The target is a bacterial cupin domain.

Target sequence: MIVTVDVDGRADYRERLVHRDVVLDESGRPAYLNSQLWGTPEGLPVVGSGVDPEEVTLPWFPEPGGVRFRFFTFQPMSNGEESAATHVSSGDESAEPSNFLDAYDSARPGKHISDSVDFVHVLSGEVVLELERREVLLRPGDVVIMRGTWHKWRNEGTQPCTVSSVMVGAKRHTSDDQSH

Starting binder sequence: MNVRTQMAELKRALDELAREAKGDEYLERYIEGLQELLAELMGKSSFTFDDYFAVGFIMQEISYVKYRVAKAAAQ

This is the structural model for those sequences.
Amino acid sequence: MIVTVDVDGRADYRERLVHRDVVLDESGRPAYLNSQLWGTPEGLPVVGSGVDPEEVTLPWFPEPGGVRFRFFTFQPMSNGEESAATHVSSGDESAEPSNFLDAYDSARPGKHISDSVDFVHVLSGEVVLELERREVLLRPGDVVIMRGTWHKWRNEGTQPCTVSSVMVGAKRHTSDDQSH
Amino acid sequence: MNVRTQMAELKRALDELAREAKGDEYLERYIEGLQELLAELMGKSSFTFDDYFAVGFIMQEISYVKYRVAKAAAQ
């Protein structure tokens, strides 16, 4: 990975190794790969002379205005079939925002949506994007602008799918703040 | 090595961090949330993409918690 720097007022670059997390399946094969490329803190990033490039890749979810830049690789499902639990929703729209900021709520998006705008680009392979109302097959070159909505990814094909993802931390507004 | 071995290592790391975070109510709750998620994953007989994603999330969050615990101890 190339990171540009300002050295005494002149453009240069540094090479950095890409941090890669690999989750194995039950057979010891890669099931999920996450490449951490870059991240920025809450608010505006700082650039210029005398500023070392500092990457902020943690916590997983960015604070407002913060960025997380990652590649994700989704391996094919072993049986090619999966029942999404969120398809069996009760139809209850009274999902009150959790005041809970613990990590398990963030990892379990069934009732929760990350407070972010995500710029997703399919680099290789194919993936099904599952939303609450519909699903769609995505191919290389397809782009998704994820505006803080519930979603799920499924690789129902036979090849790995890699996407790039730029997640920008955002604020969420409620739709009924004026009627209360 | 497989996902079950990886989860066993994550469990050991979280248990150690929980002991080190004693007295910090925010970190205790944060670690407890990760422990609950991991316990649920470890109890499953089969895994979906969301389950593998959750394991990867815990791997990364452990590094965050380690940083927070070390910072609190230095103060």

All structures and binding effects described here are computed predictions; none come from measurements.

## Candidate 1: positions 53 and 59

Mutating F to Q at position 53 and M to R at position 59 yields a binder predicted to grip the target about as firmly as the running best, which remains the starting design. In a shifted pose, Q53 keeps the phenylalanine's contact with target Y32 but loses W60. R59 trades packing on target V23 for a salt bridge to D21 and a hydrogen bond to the V22 backbone. Polar gains may offset lost packing.

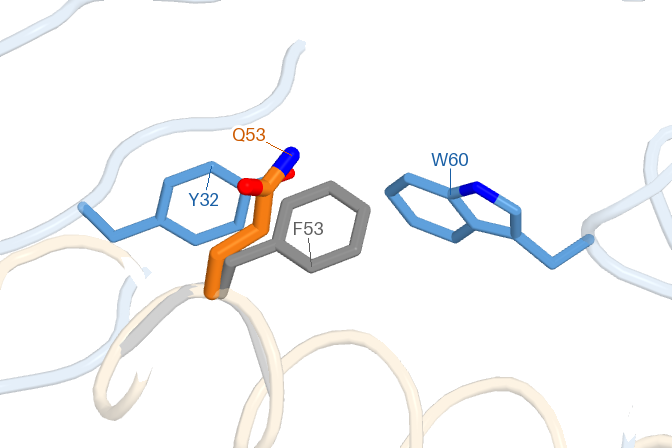
F to Q at position 53 beside target Y32 and W60, with the old side chain gray, the new one orange and target residues blue. The close-ups each come from a single predicted structure, whose polar contacts are dashed; the text goes by what most predictions agree on, which may be fewer bonds.

## Candidate 2: positions 6 and 59

With Q to I at position 6 and M to Y at position 59, the predicted hold on the target loosens sharply. No reliable binding geometry emerges. In the binder's first helix, Q6 hydrogen-bonds to the backbone of target V22 and L24, which an isoleucine side chain cannot do. Tyrosine may also crowd target V23, so the blame cannot be divided.

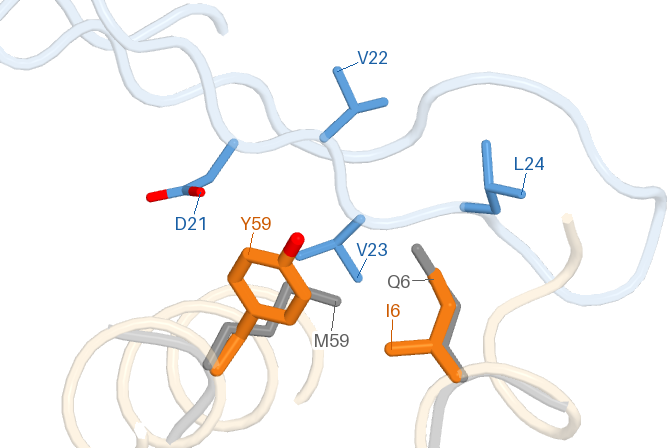
Q to I at position 6 and M to Y at position 59, laid onto the earlier pose near target D21 to L24.

## Candidate 3: positions 1 and 52

For M to H at position 1 with Y to E at position 52, predicted binding suffers greatly. The placement of the binder becomes uncertain. Originally M1 rests on target L24, while Y52, in the third helix, covers target V23, D25 and A31. Glutamate would remove that broad ring and bring a negative charge near D25, a plausible but unisolated cause.

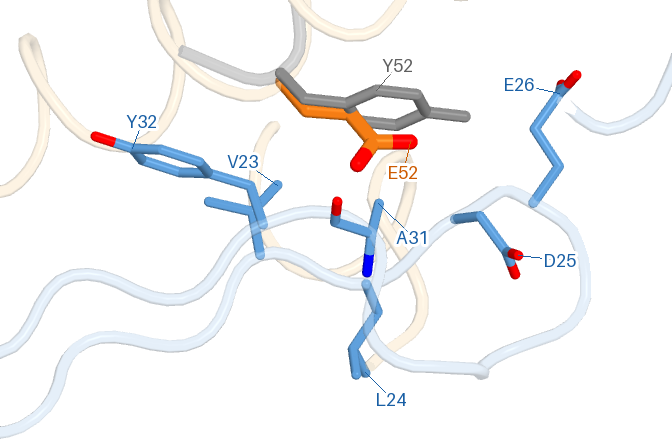
Y to E at position 52, laid onto the earlier pose near target V23, D25 and A31.

## Candidate 4: positions 57 and 64

Due to F to W at position 57 and Y to V at position 64, the modelled interaction is undermined. W57 retains the contacts with target W60 and F61 and reaches Y104 and A107 as well. V64 keeps target P59 but loses L58. Either the smaller valine costs more than tryptophan adds, or the larger ring fits poorly despite touching more.

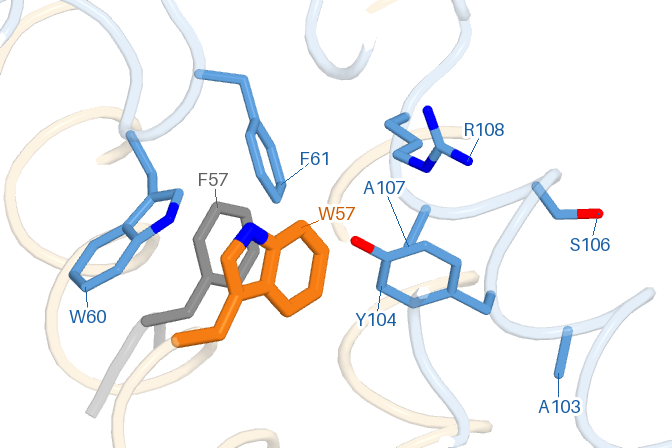
F to W at position 57 among target W60, F61, Y104 and A107.

## Candidate 5: positions 52 and 61

Computationally, the binder carrying Y to R at position 52 and E to A at position 61 compares very unfavorably with the running best. It finds no dependable pose. Alanine cannot make E61's hydrogen bond to the target W60 backbone, and flexible arginine probably substitutes poorly for a ring lying over target V23 and A31.

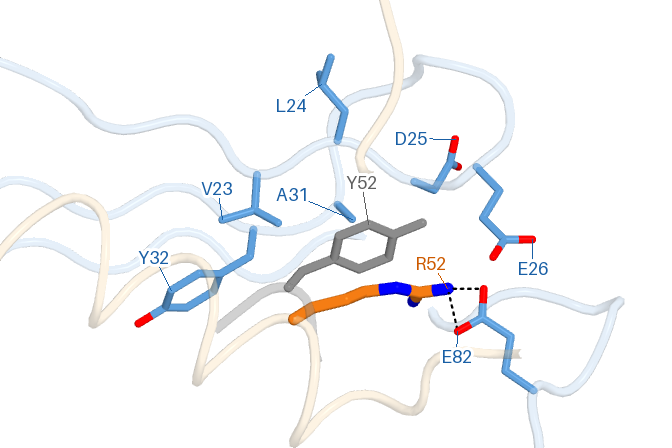
Y to R at position 52 near target V23, D25 and A31.

## Candidate 6: positions 1 and 52

The candidate with M to V at position 1 and Y to K at position 52 is predicted to bind far more loosely than the running best. V1 still touches target L24. K52 retains the tyrosine's partners and adds a salt bridge to target E81. The pose shifts, bringing new contacts elsewhere but separating binder F57 from target F61. The contacts alone do not explain so large a drop, though all three charged replacements for Y52 appear in much poorer candidates.

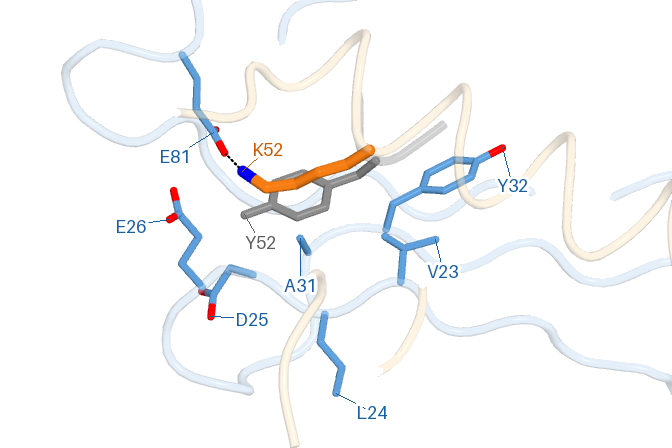
Y to K at position 52 with target V23, D25, A31 and E81.

## Candidate 7: position 6

Mutating Q to V at position 6 yields a binder expected to grip the target far less firmly than the running best. As with isoleucine, no convincing pose is found, and here the mutation stands alone. The glutamine's hydrogen bonds to the backbone of target V22 and L24 appear to be an anchor that a branched hydrocarbon cannot replace.

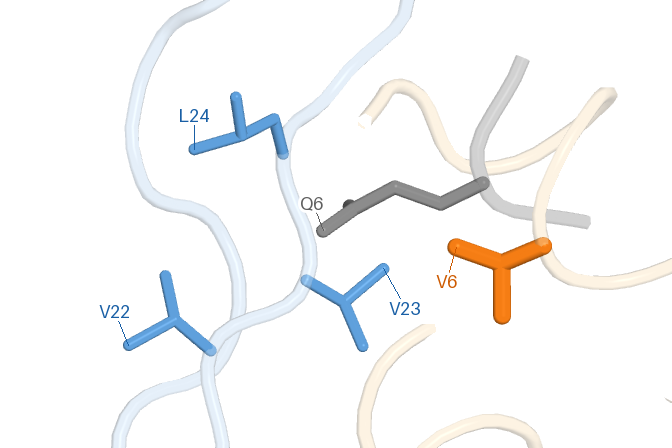
Q to V at position 6 beside target V22, V23 and L24.

## Candidate 8: position 29

With R to L at position 29, the predicted hold is essentially unchanged, and the mutation is not kept. In the binder's second helix, R29 has no persistent partner, and L29 only grazes target A107 and P109. The pose shifts and binder Y30 and F57 meet target Y104, without evident benefit. This position seems peripheral.

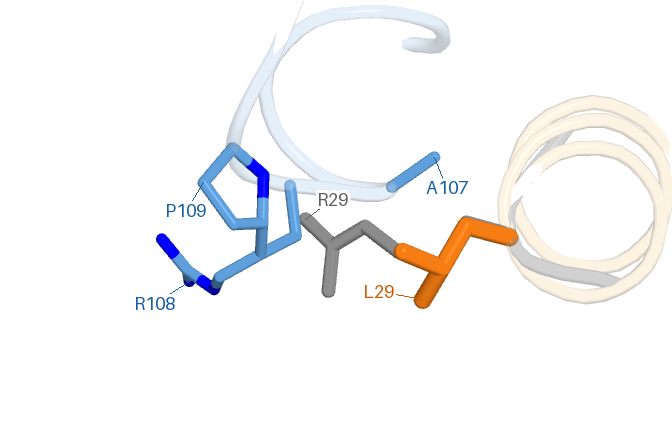
R to L at position 29 near target A107 and P109, with the old binder laid onto the new pose.

## Candidate 9: positions 53 and 61

For F to R at position 53 with E to H at position 61, predicted binding suffers. R53 touches target Y32 but no longer W60, and H61 gives up the hydrogen bond to that tryptophan's backbone. As the pose shifts, binder F57 also leaves target F61. These combined losses around target W60 may explain the decline.

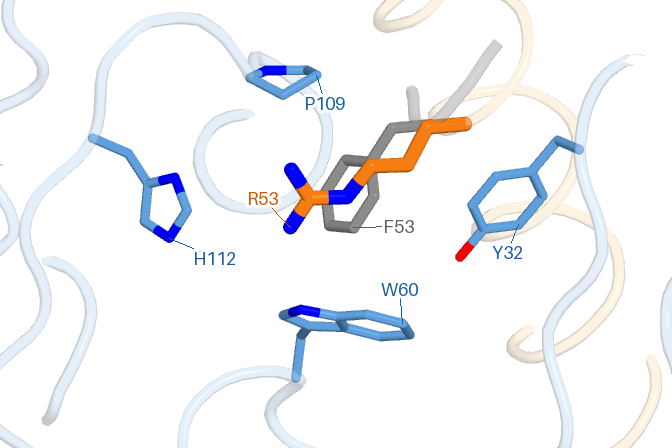
F to R at position 53 near target Y32 and W60.

## Candidate 10: position 57

Due to F to H at position 57, the computed interaction is weakened. Histidine keeps target W60 but exchanges F61 for F100. Its smaller, more polar ring probably suits this aromatic patch less well than phenylalanine does.

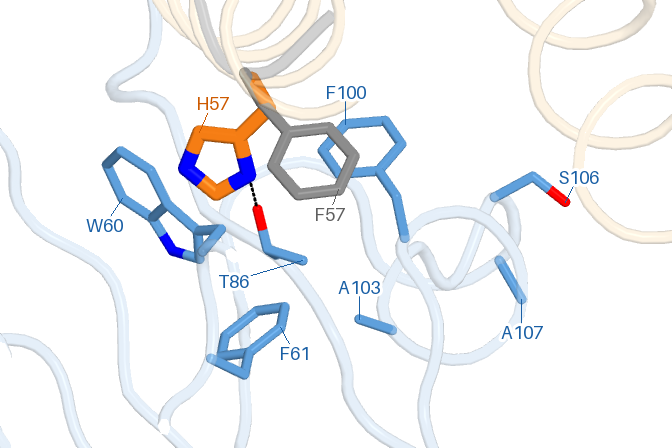
F to H at position 57 among target W60, F61 and F100.

## Candidate 11: positions 6 and 29

In the calculations, the binder carrying Q to G at position 6 and R to L at position 29 compares unfavorably with the running best. Neither new residue holds a lasting contact. In a shifted pose, the backbone of binder M1 takes over hydrogen bonding to target V22 and L24, while binder N2 and F47 lose target E26 and binder Y52 loses V23. Since L29 alone is neutral, removing the glutamine is the likelier cause. The substitute backbone bonds may explain why the decline is milder than with valine.

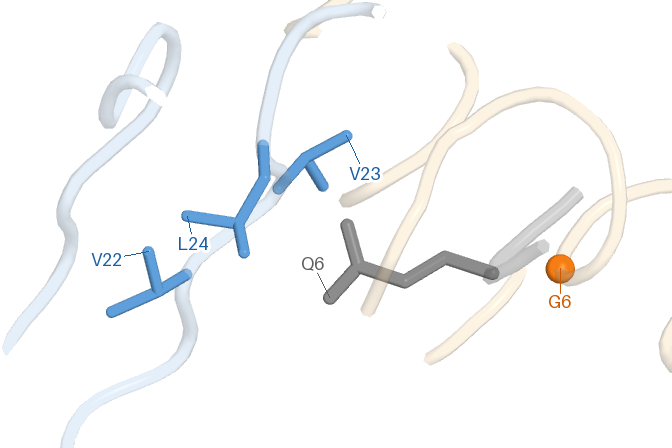
Q to G at position 6 beside target V22, V23 and L24.

## Candidate 12: position 63

The candidate with S to R at position 63 is predicted to bind far more tightly and becomes the running best. Serine, in the third helix, merely brushes target L58. With a shift in pose, arginine packs against and hydrogen-bonds to target H19 and forms a salt bridge with D21. Its length and positive charge seem to reach unused polar partners while sacrificing almost no packing.

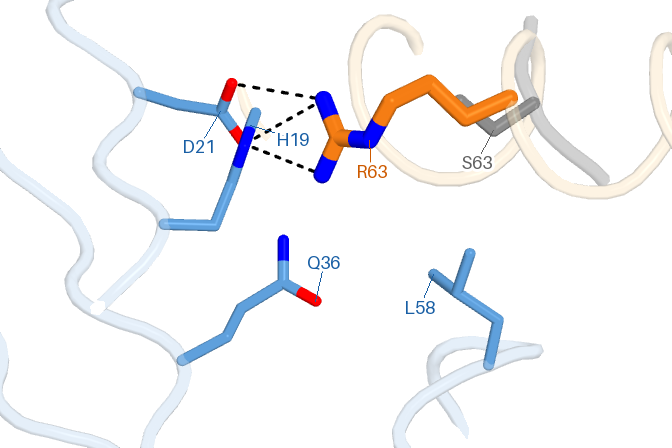
S to R at position 63 with target H19, D21, Q36 and L58.

## Candidate 13: positions 32 and 57

Mutating E to Q at position 32 and F to N at position 57 yields a binder predicted to grip the target much less firmly than the new running best. Binder position 32 has no regular partner either way, while N57 keeps target W60 but loses F61. The pose shifts, R63 loses its hydrogen bond to target H19, and binder D50 stops packing on target K152. Removing the ring at 57 is the more probable cause, consistent with the histidine result.

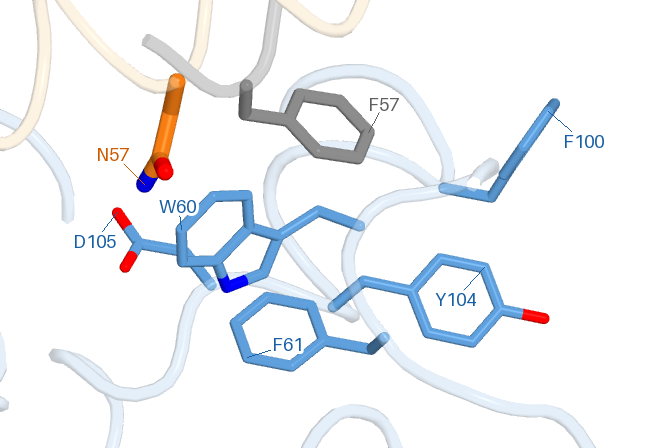
F to N at position 57 near target W60 and F61.

## Candidate 14: positions 49 and 53

With F to N at position 49 and F to Q at position 53, the predicted hold tightens, and both mutations join R63 in the running best. N49 preserves packing on target F74 and M77 and adds hydrogen bonds to the backbone of Q75 and N155. Q53 still packs on target Y32 and W60, exchanges F72 for F74, and hydrogen-bonds to Y32. Binder D50 trades its salt bridge with target K152 for a bond to the W153 backbone, and binder E61 settles against target P59 and W60. The amides apparently add hydrogen bonds while retaining packing, though neither is tested alone.

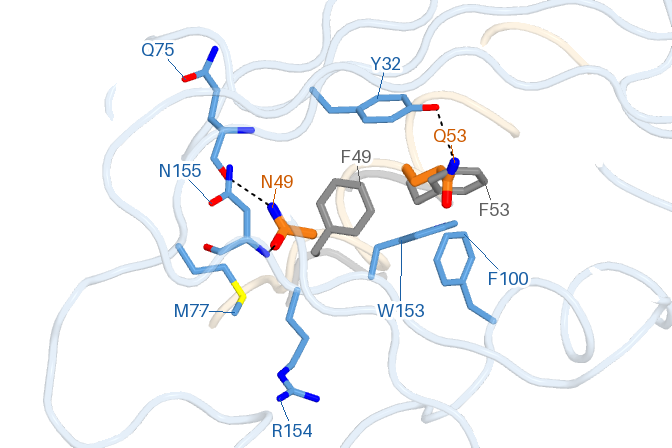
F to N at position 49 and F to Q at position 53 near target Y32, Q75, M77 and N155.

## Candidate 15: position 34

For L to E at position 34, predicted binding suffers severely. The leucine only skims target A107, and glutamate finds no stable partner. Yet the pose shifts, breaking hydrogen bonds from binder D50, Q53 and Q60 to target W153, Y32 and T57, respectively. Leucine may support the binder's own helix packing, which a charge would disturb.

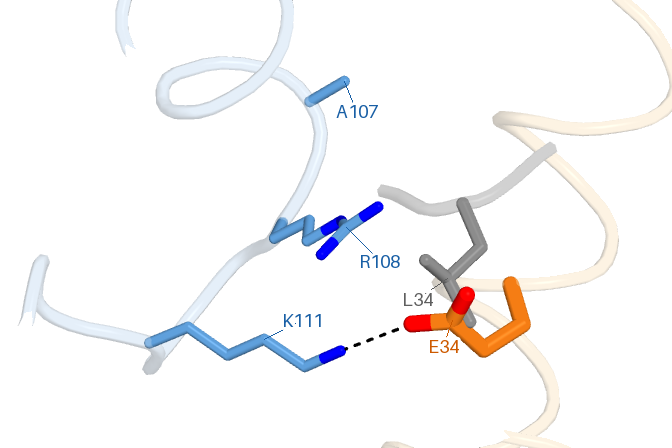
L to E at position 34 near target A107, R108 and K111.

## Candidate 16: position 54

Due to A to L at position 54, the modelled interaction is badly undermined. Alanine sits against target F100, whereas leucine meets target R29 and P30 in a different pose altogether. The original site probably lacks room for the larger side chain.

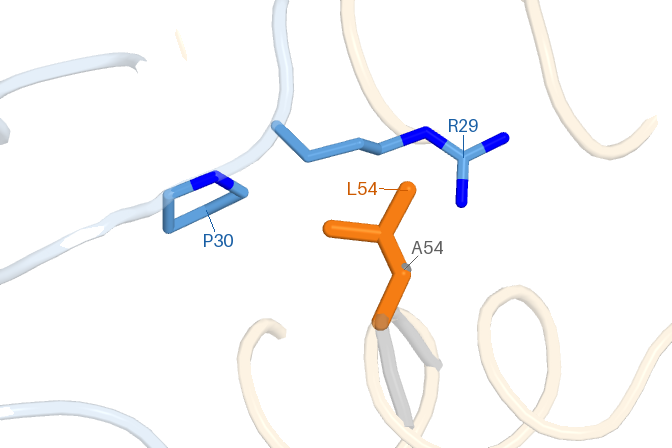
A to L at position 54 near target R29 and P30, with the old binder laid onto the new pose.

## The final design

The overall best is candidate 14, carrying S to R at position 63, F to N at position 49 and F to Q at position 53. Its interface is confidently modelled, and its predicted binding is far better than the starting design's.

Final sequence: MNVRTQMAELKRALDELAREAKGDEYLERYIEGLQELLAELMGKSSFTNDDYQAVGFIMQEIRYVKYRVAKAAAQ

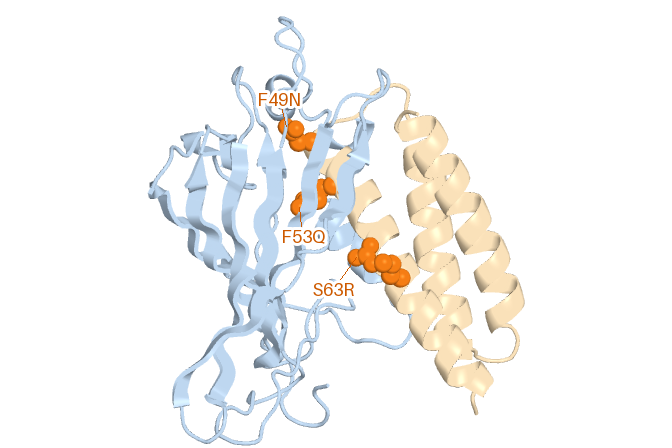
The final complex, with the target pale blue, the binder pale orange and side chains that differ from the start as orange spheres.

## What this target wants

The predictions favor a third helix that combines aromatic packing with well-placed polar groups. Arginine at binder position 63, reaching target H19 and D21, gives the clearest gain. Amides at 49 and 53 help as a pair, bonding to the target backbone at Q75 and N155 and to Y32. Phenylalanine at 57 suits target W60 and F61, alanine at 54 fits against F100, and glutamine at 6 secures the backbone of target V22 and L24. Binder Y52, E61 and Y64 also seem worth keeping, although they are changed only alongside other mutations.

The predictions disfavor branched hydrocarbons or glycine at binder position 6, small polar residues at 57, added bulk at 54, a negative charge at 34 and, less certainly, either charge at 52. An extra contact or salt bridge does not by itself ensure tighter predicted binding; the favored mutations add bonds while preserving most of the existing packing.